The target was a DUF4286 domain-containing protein from Bacteroidales.

Target sequence: MLIHNATFMVDSQRGAEFLEWFAPLARKAGPEGKSRLSVMRQAGGETAGEPQALCVAFQGEFESMEDVAAWTSKRLRPLVAAFERRFAPDAMVFTSVFETIF

Starting minibinder sequence: MRERYRRVLEDFLRRLRRFLEEALASGGVAEAALDADVGDAGGRVPRVDVYVVFNDADAAERYFELTDEFLRRVQRA

A model of the two together, with the target as the first chain:
Amino acid sequence: MLIHNATFMVDSQRGAEFLEWFAPLARKAGPEGKSRLSVMRQAGGETAGEPQALCVAFQGEFESMEDVAAWTSKRLRPLVAAFERRFAPDAMVFTSVFETIF
Amino acid sequence: MRERYRRVLEDFLRRLRRFLEEALASGGVAEAALDADVGDAGGRVPRVDVYVVFNDADAAERYFELTDEFLRRVQRA
């Protein structure tokens, strides 16, 4: 089993705008029944000062790299492009693919 | 904006490449690919795409420590 993680990072001041816009799009784009959307929390929380960026993890489960590549091309890349148009330059995307060992 | 993240991103990419090279050589990582677009010009977002297959939990832990530190630094930038 493979996990594709995409972390979206936006300026904190636009965090609520981002989530309101992104959540329904992510729900539609993610593999049905095999995806989740989460807000990433810092160790120590809000007490070390207000975070300057909101980080949101969009994760999906896949059976093969072929499935990841197909989904990335068909669903994720258009979503990232839309994100870029709306939130650049105050934003970033980091993606990773993991293979489950256990 | 772009300069706000640039130094953090460049440092992360340097550390990530070094980690992957070392872990591939030692066998802690079985396969890896890294594709990065730092978006030097305004108007684009930086993107980092990583594919990694771990052979052991120690390598995975080191990778996630690297990425967690990167994310913390981005959030403070």

All structures and binding effects were predicted by computation, and none was measured experimentally.

In round 1, adding Pro46Trp and Val48Asp to the binder was predicted to weaken binding. Both original residues lay in binder strand 2, where they packed against target Met92 and Phe94, respectively, and made backbone hydrogen bonds to target Val93 and Thr95. The variant could not be placed reliably on the target. A bulky indole or a charge beside an aromatic ring may have disrupted the strand pairing. The starting design remained the baseline.

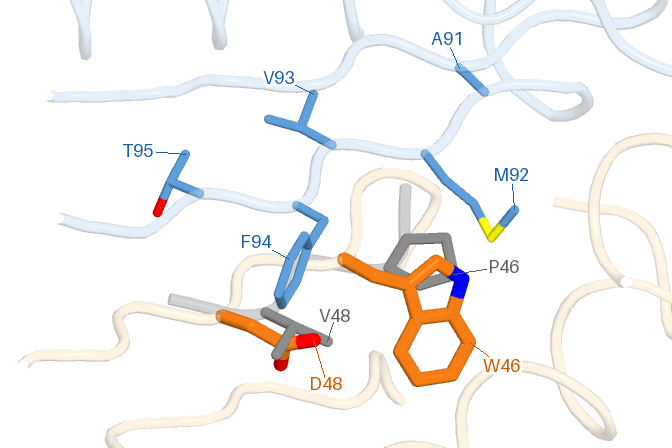
Binder Pro46Trp and Val48Asp near target Met92 to Thr95, with old side chains gray, new ones orange and target residues blue. The close-ups each come from a single predicted structure, whose polar contacts are dashed; the description keeps to bonds found in a majority of the models.

In round 2, the computed affinity with Met1Asn roughly equalled that of the baseline, so it was not kept. The binder's terminal methionine only grazed target Pro89, and asparagine was similarly peripheral beside target Asp90.

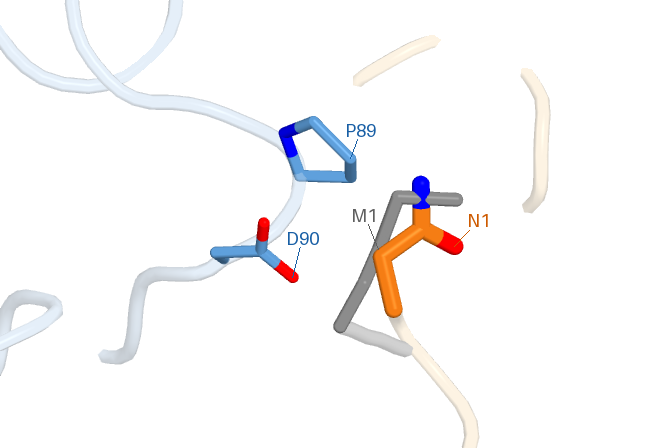
Binder Met1Asn near target Pro89 and Asp90.

Round 3 introduced Tyr5Leu and Arg47Lys, which left predicted binding about as it was. Leucine in binder helix 1 preserved the packing against target Met92, which binder Leu9 now joined. In strand 2, lysine formed a salt bridge with target Glu84, whereas arginine had merely brushed target Val80 and Val93. The added contacts brought no net benefit, and the baseline stood.

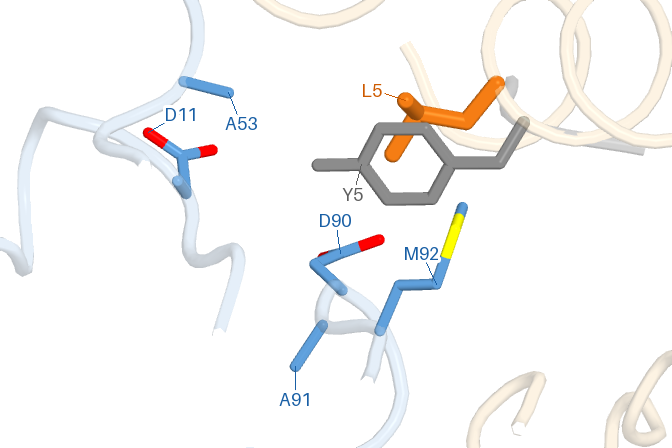
Binder Tyr5Leu near target Asp11, Ala53 and Met92.

In round 4, Tyr51Arg and Gln75Arg did not appreciably alter modelled binding and were set aside. Binder Arg51 still lay against target Met65 and Val97, suggesting that its aliphatic stem could substitute for the ring. In helix 2, binder Arg75 kept glutamine's backbone bond to target Gln52 and its packing against Cys55, but exchanged contacts with target Ala53 for packing against Pro51.

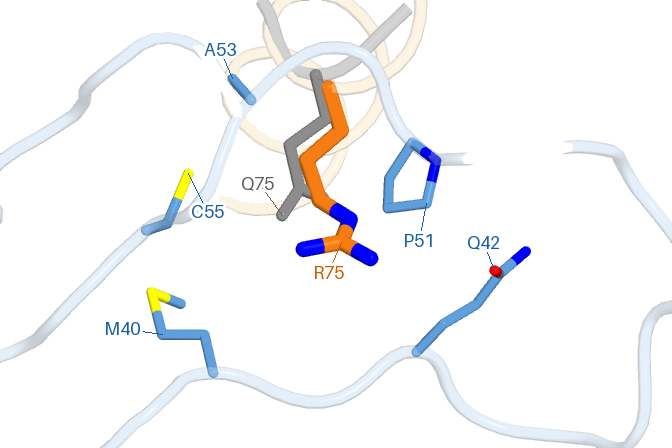
Binder Gln75Arg near target Pro51, Ala53 and Cys55.

Judged against the baseline, the Met1Ile variant of round 5 had a predicted hold that was neither clearly firmer nor looser. Like methionine, isoleucine only skimmed target Pro89, again suggesting that this side chain contributed little. It was not retained.

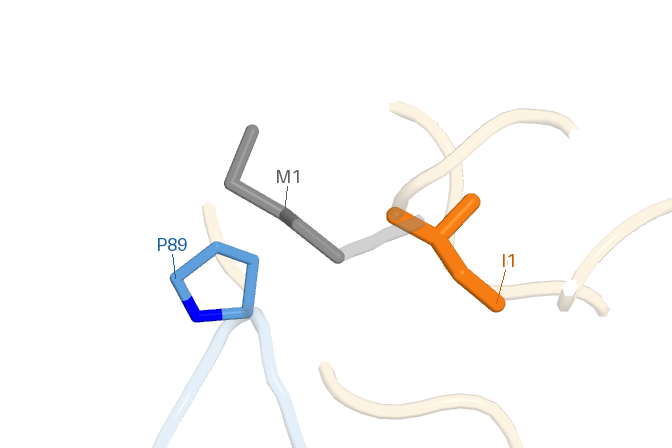
Binder Met1Ile near target Pro89, with the old binder laid onto the new pose.

In round 6, Tyr5Glu and Tyr51Arg were expected to leave the design binding about as tightly, and the baseline was unchanged. Binder Glu5 still packed against target Met92, while binder Arg51 kept target Met65 but lost Val97. Binder Arg2 gained a hydrogen bond to target Gln52, perhaps offsetting the lost contacts of binder Val52 with target Val97 and binder Leu71 with target Met9.

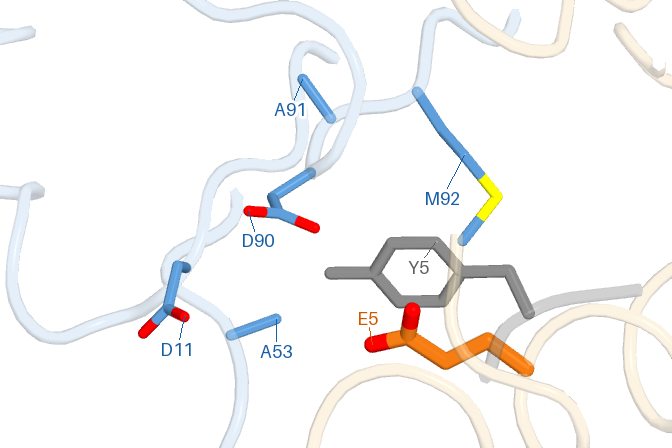
Binder Tyr5Glu near target Asp11, Asp90 and Met92.

In round 7, adding Glu69Asp was predicted to tighten binding, and the variant became the baseline. Neither acid made steady contact with the target from this position in helix 2, but nearby binder Leu71 gained packing against target Thr7. The shorter side chain may have acted indirectly, by changing how the helix settled.

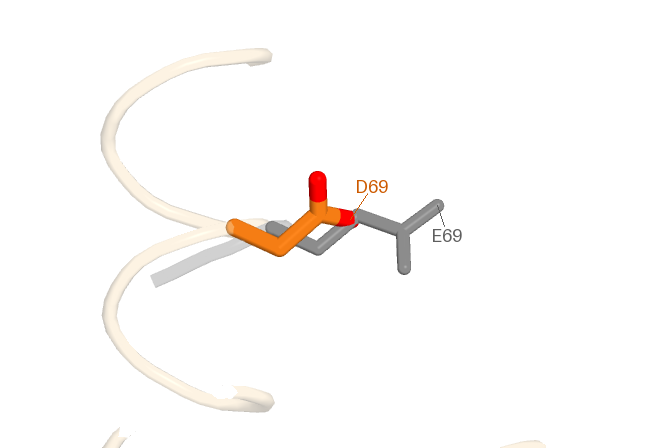
Binder Glu69Asp, with no target residue close enough to be drawn.

In round 8, the computed affinity conferred by Val45Tyr and Val50Glu trailed far behind that of the baseline. Binder Val45, in the loop before strand 2, had nestled among target Glu84, Ala88, Ala91 and Met92. Binder Val50 had packed against target Phe94 and Ser96 while pairing with the backbone of Thr95 and Val97. No reliable bound arrangement emerged. Crowding at the first site or burial of a charge at the second could have been responsible.

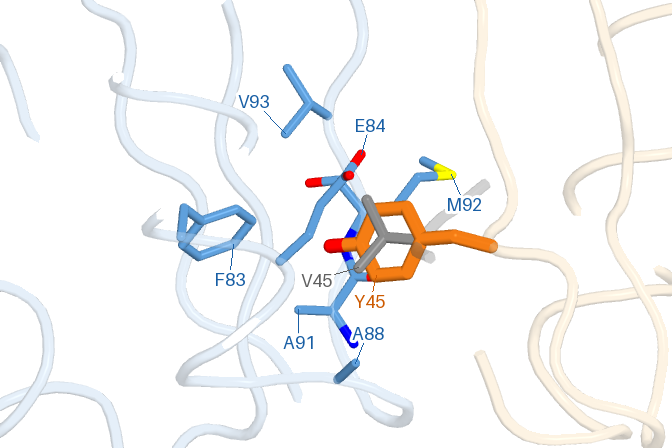
Binder Val45Tyr near target Phe83, Glu84, Ala88 and Ala91.

Round 9 introduced Arg47Ala and Asp68Ala, which weakened predicted binding. In the current baseline, binder Arg47 formed a salt bridge with target Glu84, whereas alanine scarcely reached target Val93. Binder position 68 lost a marginal contact with target Met40, and binder Tyr63 gained packing against target Phe98. The missing salt bridge was a plausible but unproven cause, since gaining one in round 3 had brought no net improvement.

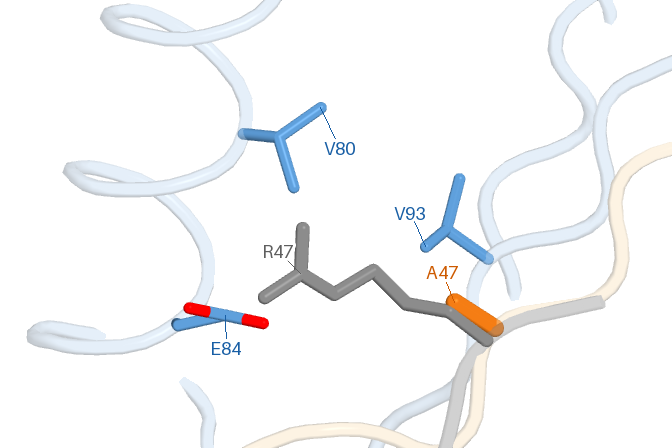
Binder Arg47Ala near target Val80, Glu84 and Val93.

In round 10, Val45Asn and Arg76Trp reduced modelled binding. Binder Asn45 lost valine's packing against target Met92 and its backbone hydrogen bond to target Glu84. Backbone bonds from binder Met1 and Pro46 to target Pro89 and Val93 also disappeared, as did the salt bridge from binder Arg2 to target Asp11. These losses apparently outweighed new packing by binder Phe70 against target Met92, and by the formerly peripheral binder position 76 against target Thr47, Glu50 and Pro51.

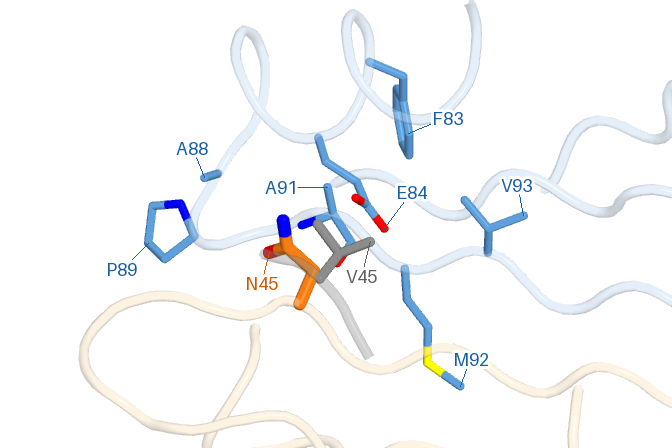
Binder Val45Asn near target Glu84, Ala88, Ala91 and Met92.

Compared with the baseline, the Pro46Ala and Asp56Glu variant of round 11 had a firmer predicted hold, and both replacements were carried forward. Binder Ala46 kept proline's contacts with target Met92 and Val93 and added a backbone hydrogen bond to target Ala91. Unlike proline, alanine has an amide hydrogen to donate, which probably extended the strand pairing. Binder Arg44 gained packing against target Glu84, while binder Val45 lost target Met92. The loop replacement Asp56Glu only removed a faint contact with target Ile101, although its effect was not tested separately.

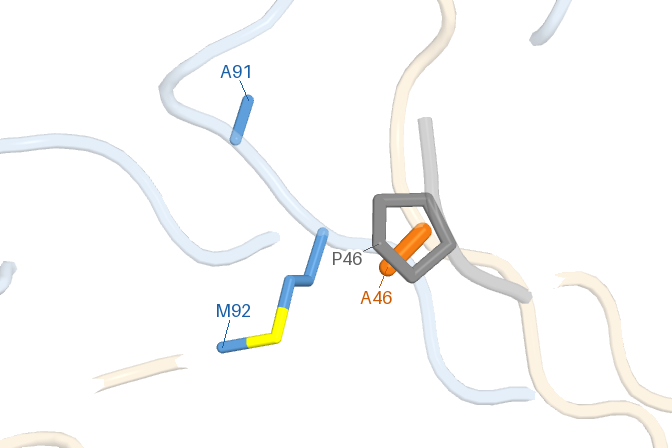
Binder Pro46Ala near target Ala91 and Met92.

In round 12, Arg4Glu and Leu71Pro were expected to leave the design binding far more tightly, and both entered the baseline. In helix 1, binder Glu4 gave up arginine's hydrogen bond to target Gln52. Binder Pro71 retained leucine's packing against target Thr7, Met9 and Met40 and also reached Cys55. Binder Arg2 and Arg72 gained hydrogen bonds to target Asp90 and Arg41, respectively, and binder Phe70 met target Phe94, while binder Met1 lost its bond to target Pro89. Proline usually disrupts helices, but here a compact ring or a bend may have seated helix 2 more closely. Neither replacement could be credited alone.

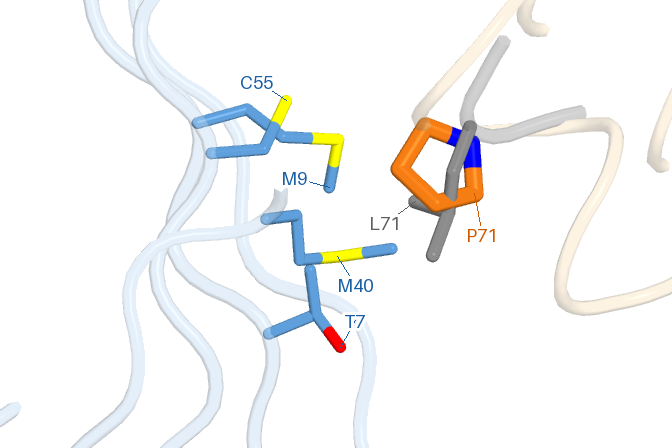
Binder Leu71Pro near target Thr7, Met9, Met40 and Cys55.

In round 13, adding Tyr63Val and Pro71Ile was predicted to make binding far weaker, and no dependable complex was obtained. Valine could not reproduce the hydrogen bond from binder Tyr63 in helix 2 to target Ser96. Branched isoleucine may also have fitted poorly where proline had rested against target Thr7, Met9, Met40 and Cys55.

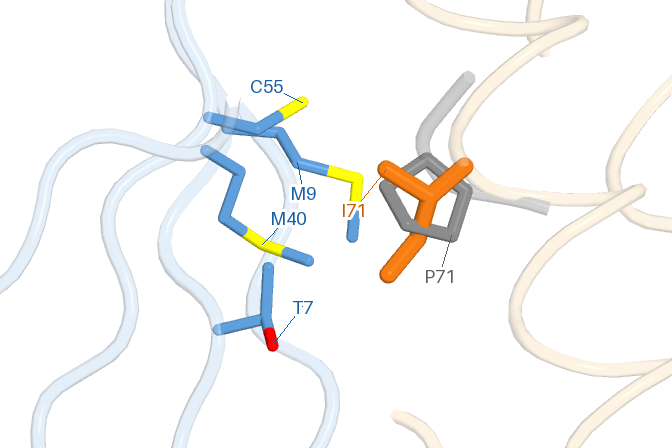
Binder Pro71Ile near target Thr7, Met9, Met40 and Cys55.

In round 14, the computed affinity conferred by Asp49Ser and Val52Ile exceeded that of the baseline, and both strand 2 replacements were retained. Binder Ser49 hydrogen-bonded to target Thr95 as aspartate had, and binder Ile52 preserved the backbone bond to target Val97. Binder Ala77 lost a bond to target Gln52. These contacts did not explain the gain.

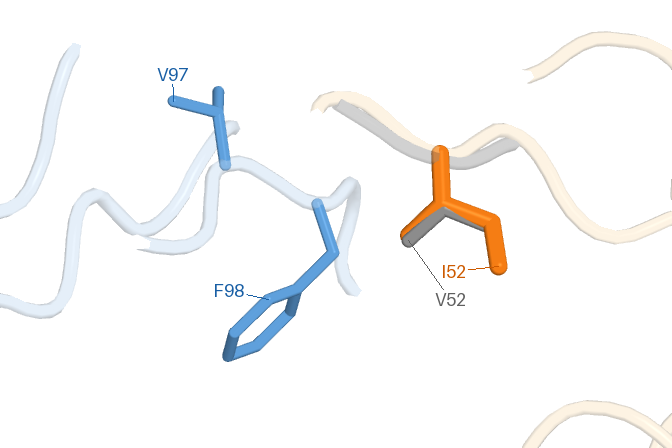
Binder Val52Ile near target Val97 and Phe98.

Round 15 introduced the reversion Ser49Asp, which weakened predicted binding and so isolated a benefit of serine. The hydrogen bond to target Thr95 persisted, but binder Tyr5, Arg72 and Gln75 lost contacts with target Ala53, Arg41 and Gln42, respectively. A neutral hydroxyl may have been less costly to shield from water than a carboxylate.

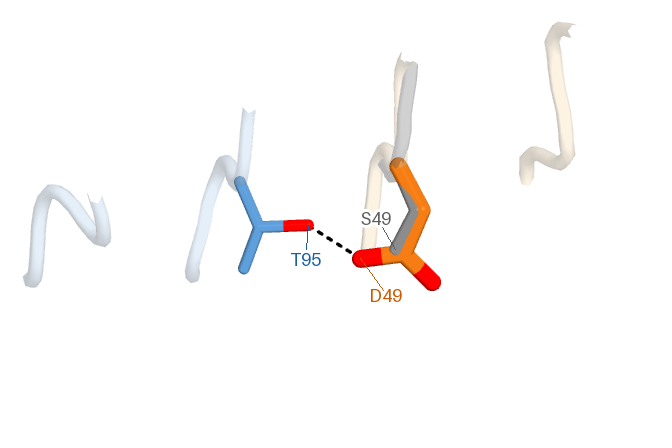
Binder Ser49Asp near target Thr95.

In round 16, Ala46Met greatly reduced modelled binding. Methionine kept the contacts with target Met92 and Val93 but lost the backbone bond to target Ala91, which proline had also lacked. An amide hydrogen alone was evidently insufficient, and close pairing probably also required a small side chain. That reading was consistent with the tryptophan variant of round 1.

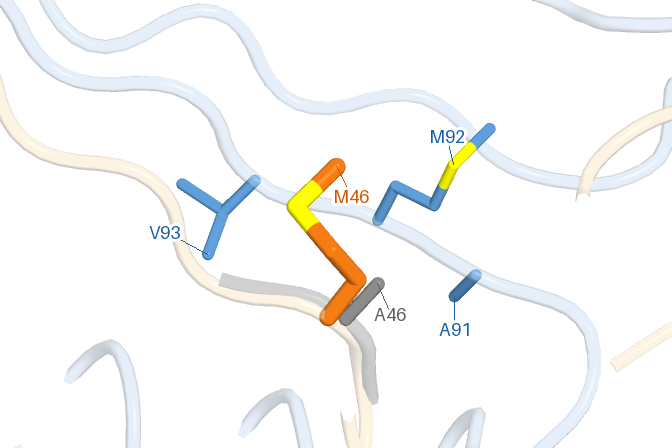
Binder Ala46Met near target Ala91, Met92 and Val93.

Judged against the baseline, the Arg2Val and Phe70Leu variant of round 17 had a far looser predicted hold, and its position on the target was uncertain. Binder Arg2, in the N-terminal loop, had formed a salt bridge with target Asp11 and a backbone hydrogen bond to target Asp90. Binder Phe70 had bridged target Met9 and Phe94. Loss of the charge, the broad aromatic surface or both may have accounted for the decline.

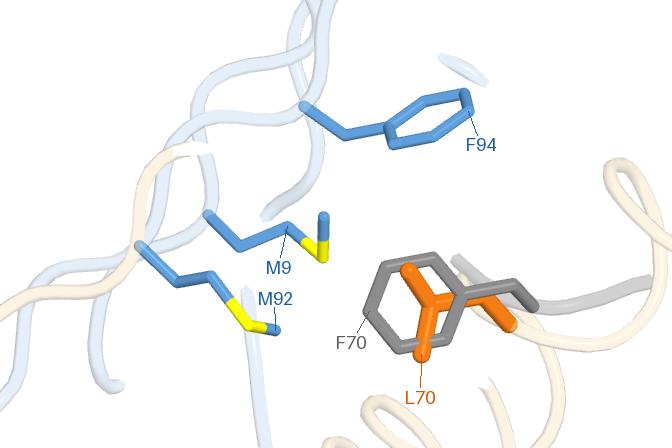
Binder Phe70Leu near target Met9, Met92 and Phe94.

The best design was that of round 14, which carried Arg4Glu, Pro46Ala, Asp49Ser, Val52Ile, Asp56Glu, Glu69Asp and Leu71Pro. It was predicted to bind far better than the starting design, with a confidently modelled interface.

Final sequence: MREEYRRVLEDFLRRLRRFLEEALASGGVAEAALDADVGDAGGRVARVSVYIVFNEADAAERYFELTDDFPRRVQRA

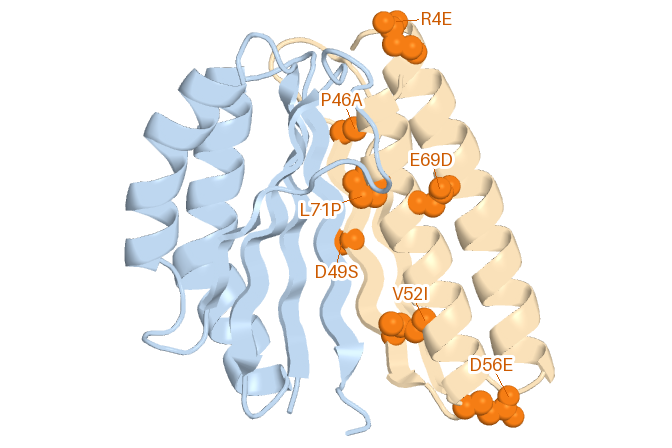
The final complex, with the target pale blue, the binder pale orange and side chains that differ from the start shown as orange spheres.

Overall, the predictions favored a binder strand paired with the target backbone from Ala91 to Val97. The clearest preferences in that binder strand were a small residue with a free amide hydrogen at 46 and serine over aspartate at 49. Paired replacements also supported compact hydrophobic residues at binder positions 45, 48 and 50, and positive charges at 2 and 47 facing target Asp11 and Glu84.

In binder helix 2, the favored arrangement placed Pro71 against target Thr7, Met9, Met40 and Cys55, an aromatic ring at 70 against target Met9 and Phe94, and a hydrogen-bonding tyrosine at 63 beside target Ser96. Aspartate was preferred to glutamate at binder position 69 despite making no steady contact, while binder positions 1, 5, 51 and 75 tolerated the replacements tried in the starting design. The predictions argued against bulk at binder position 46 and, less certainly, against large or polar residues at 45, acids at 48 and 50, and removal of binder Arg2, Arg47, Tyr63, Phe70 or Pro71.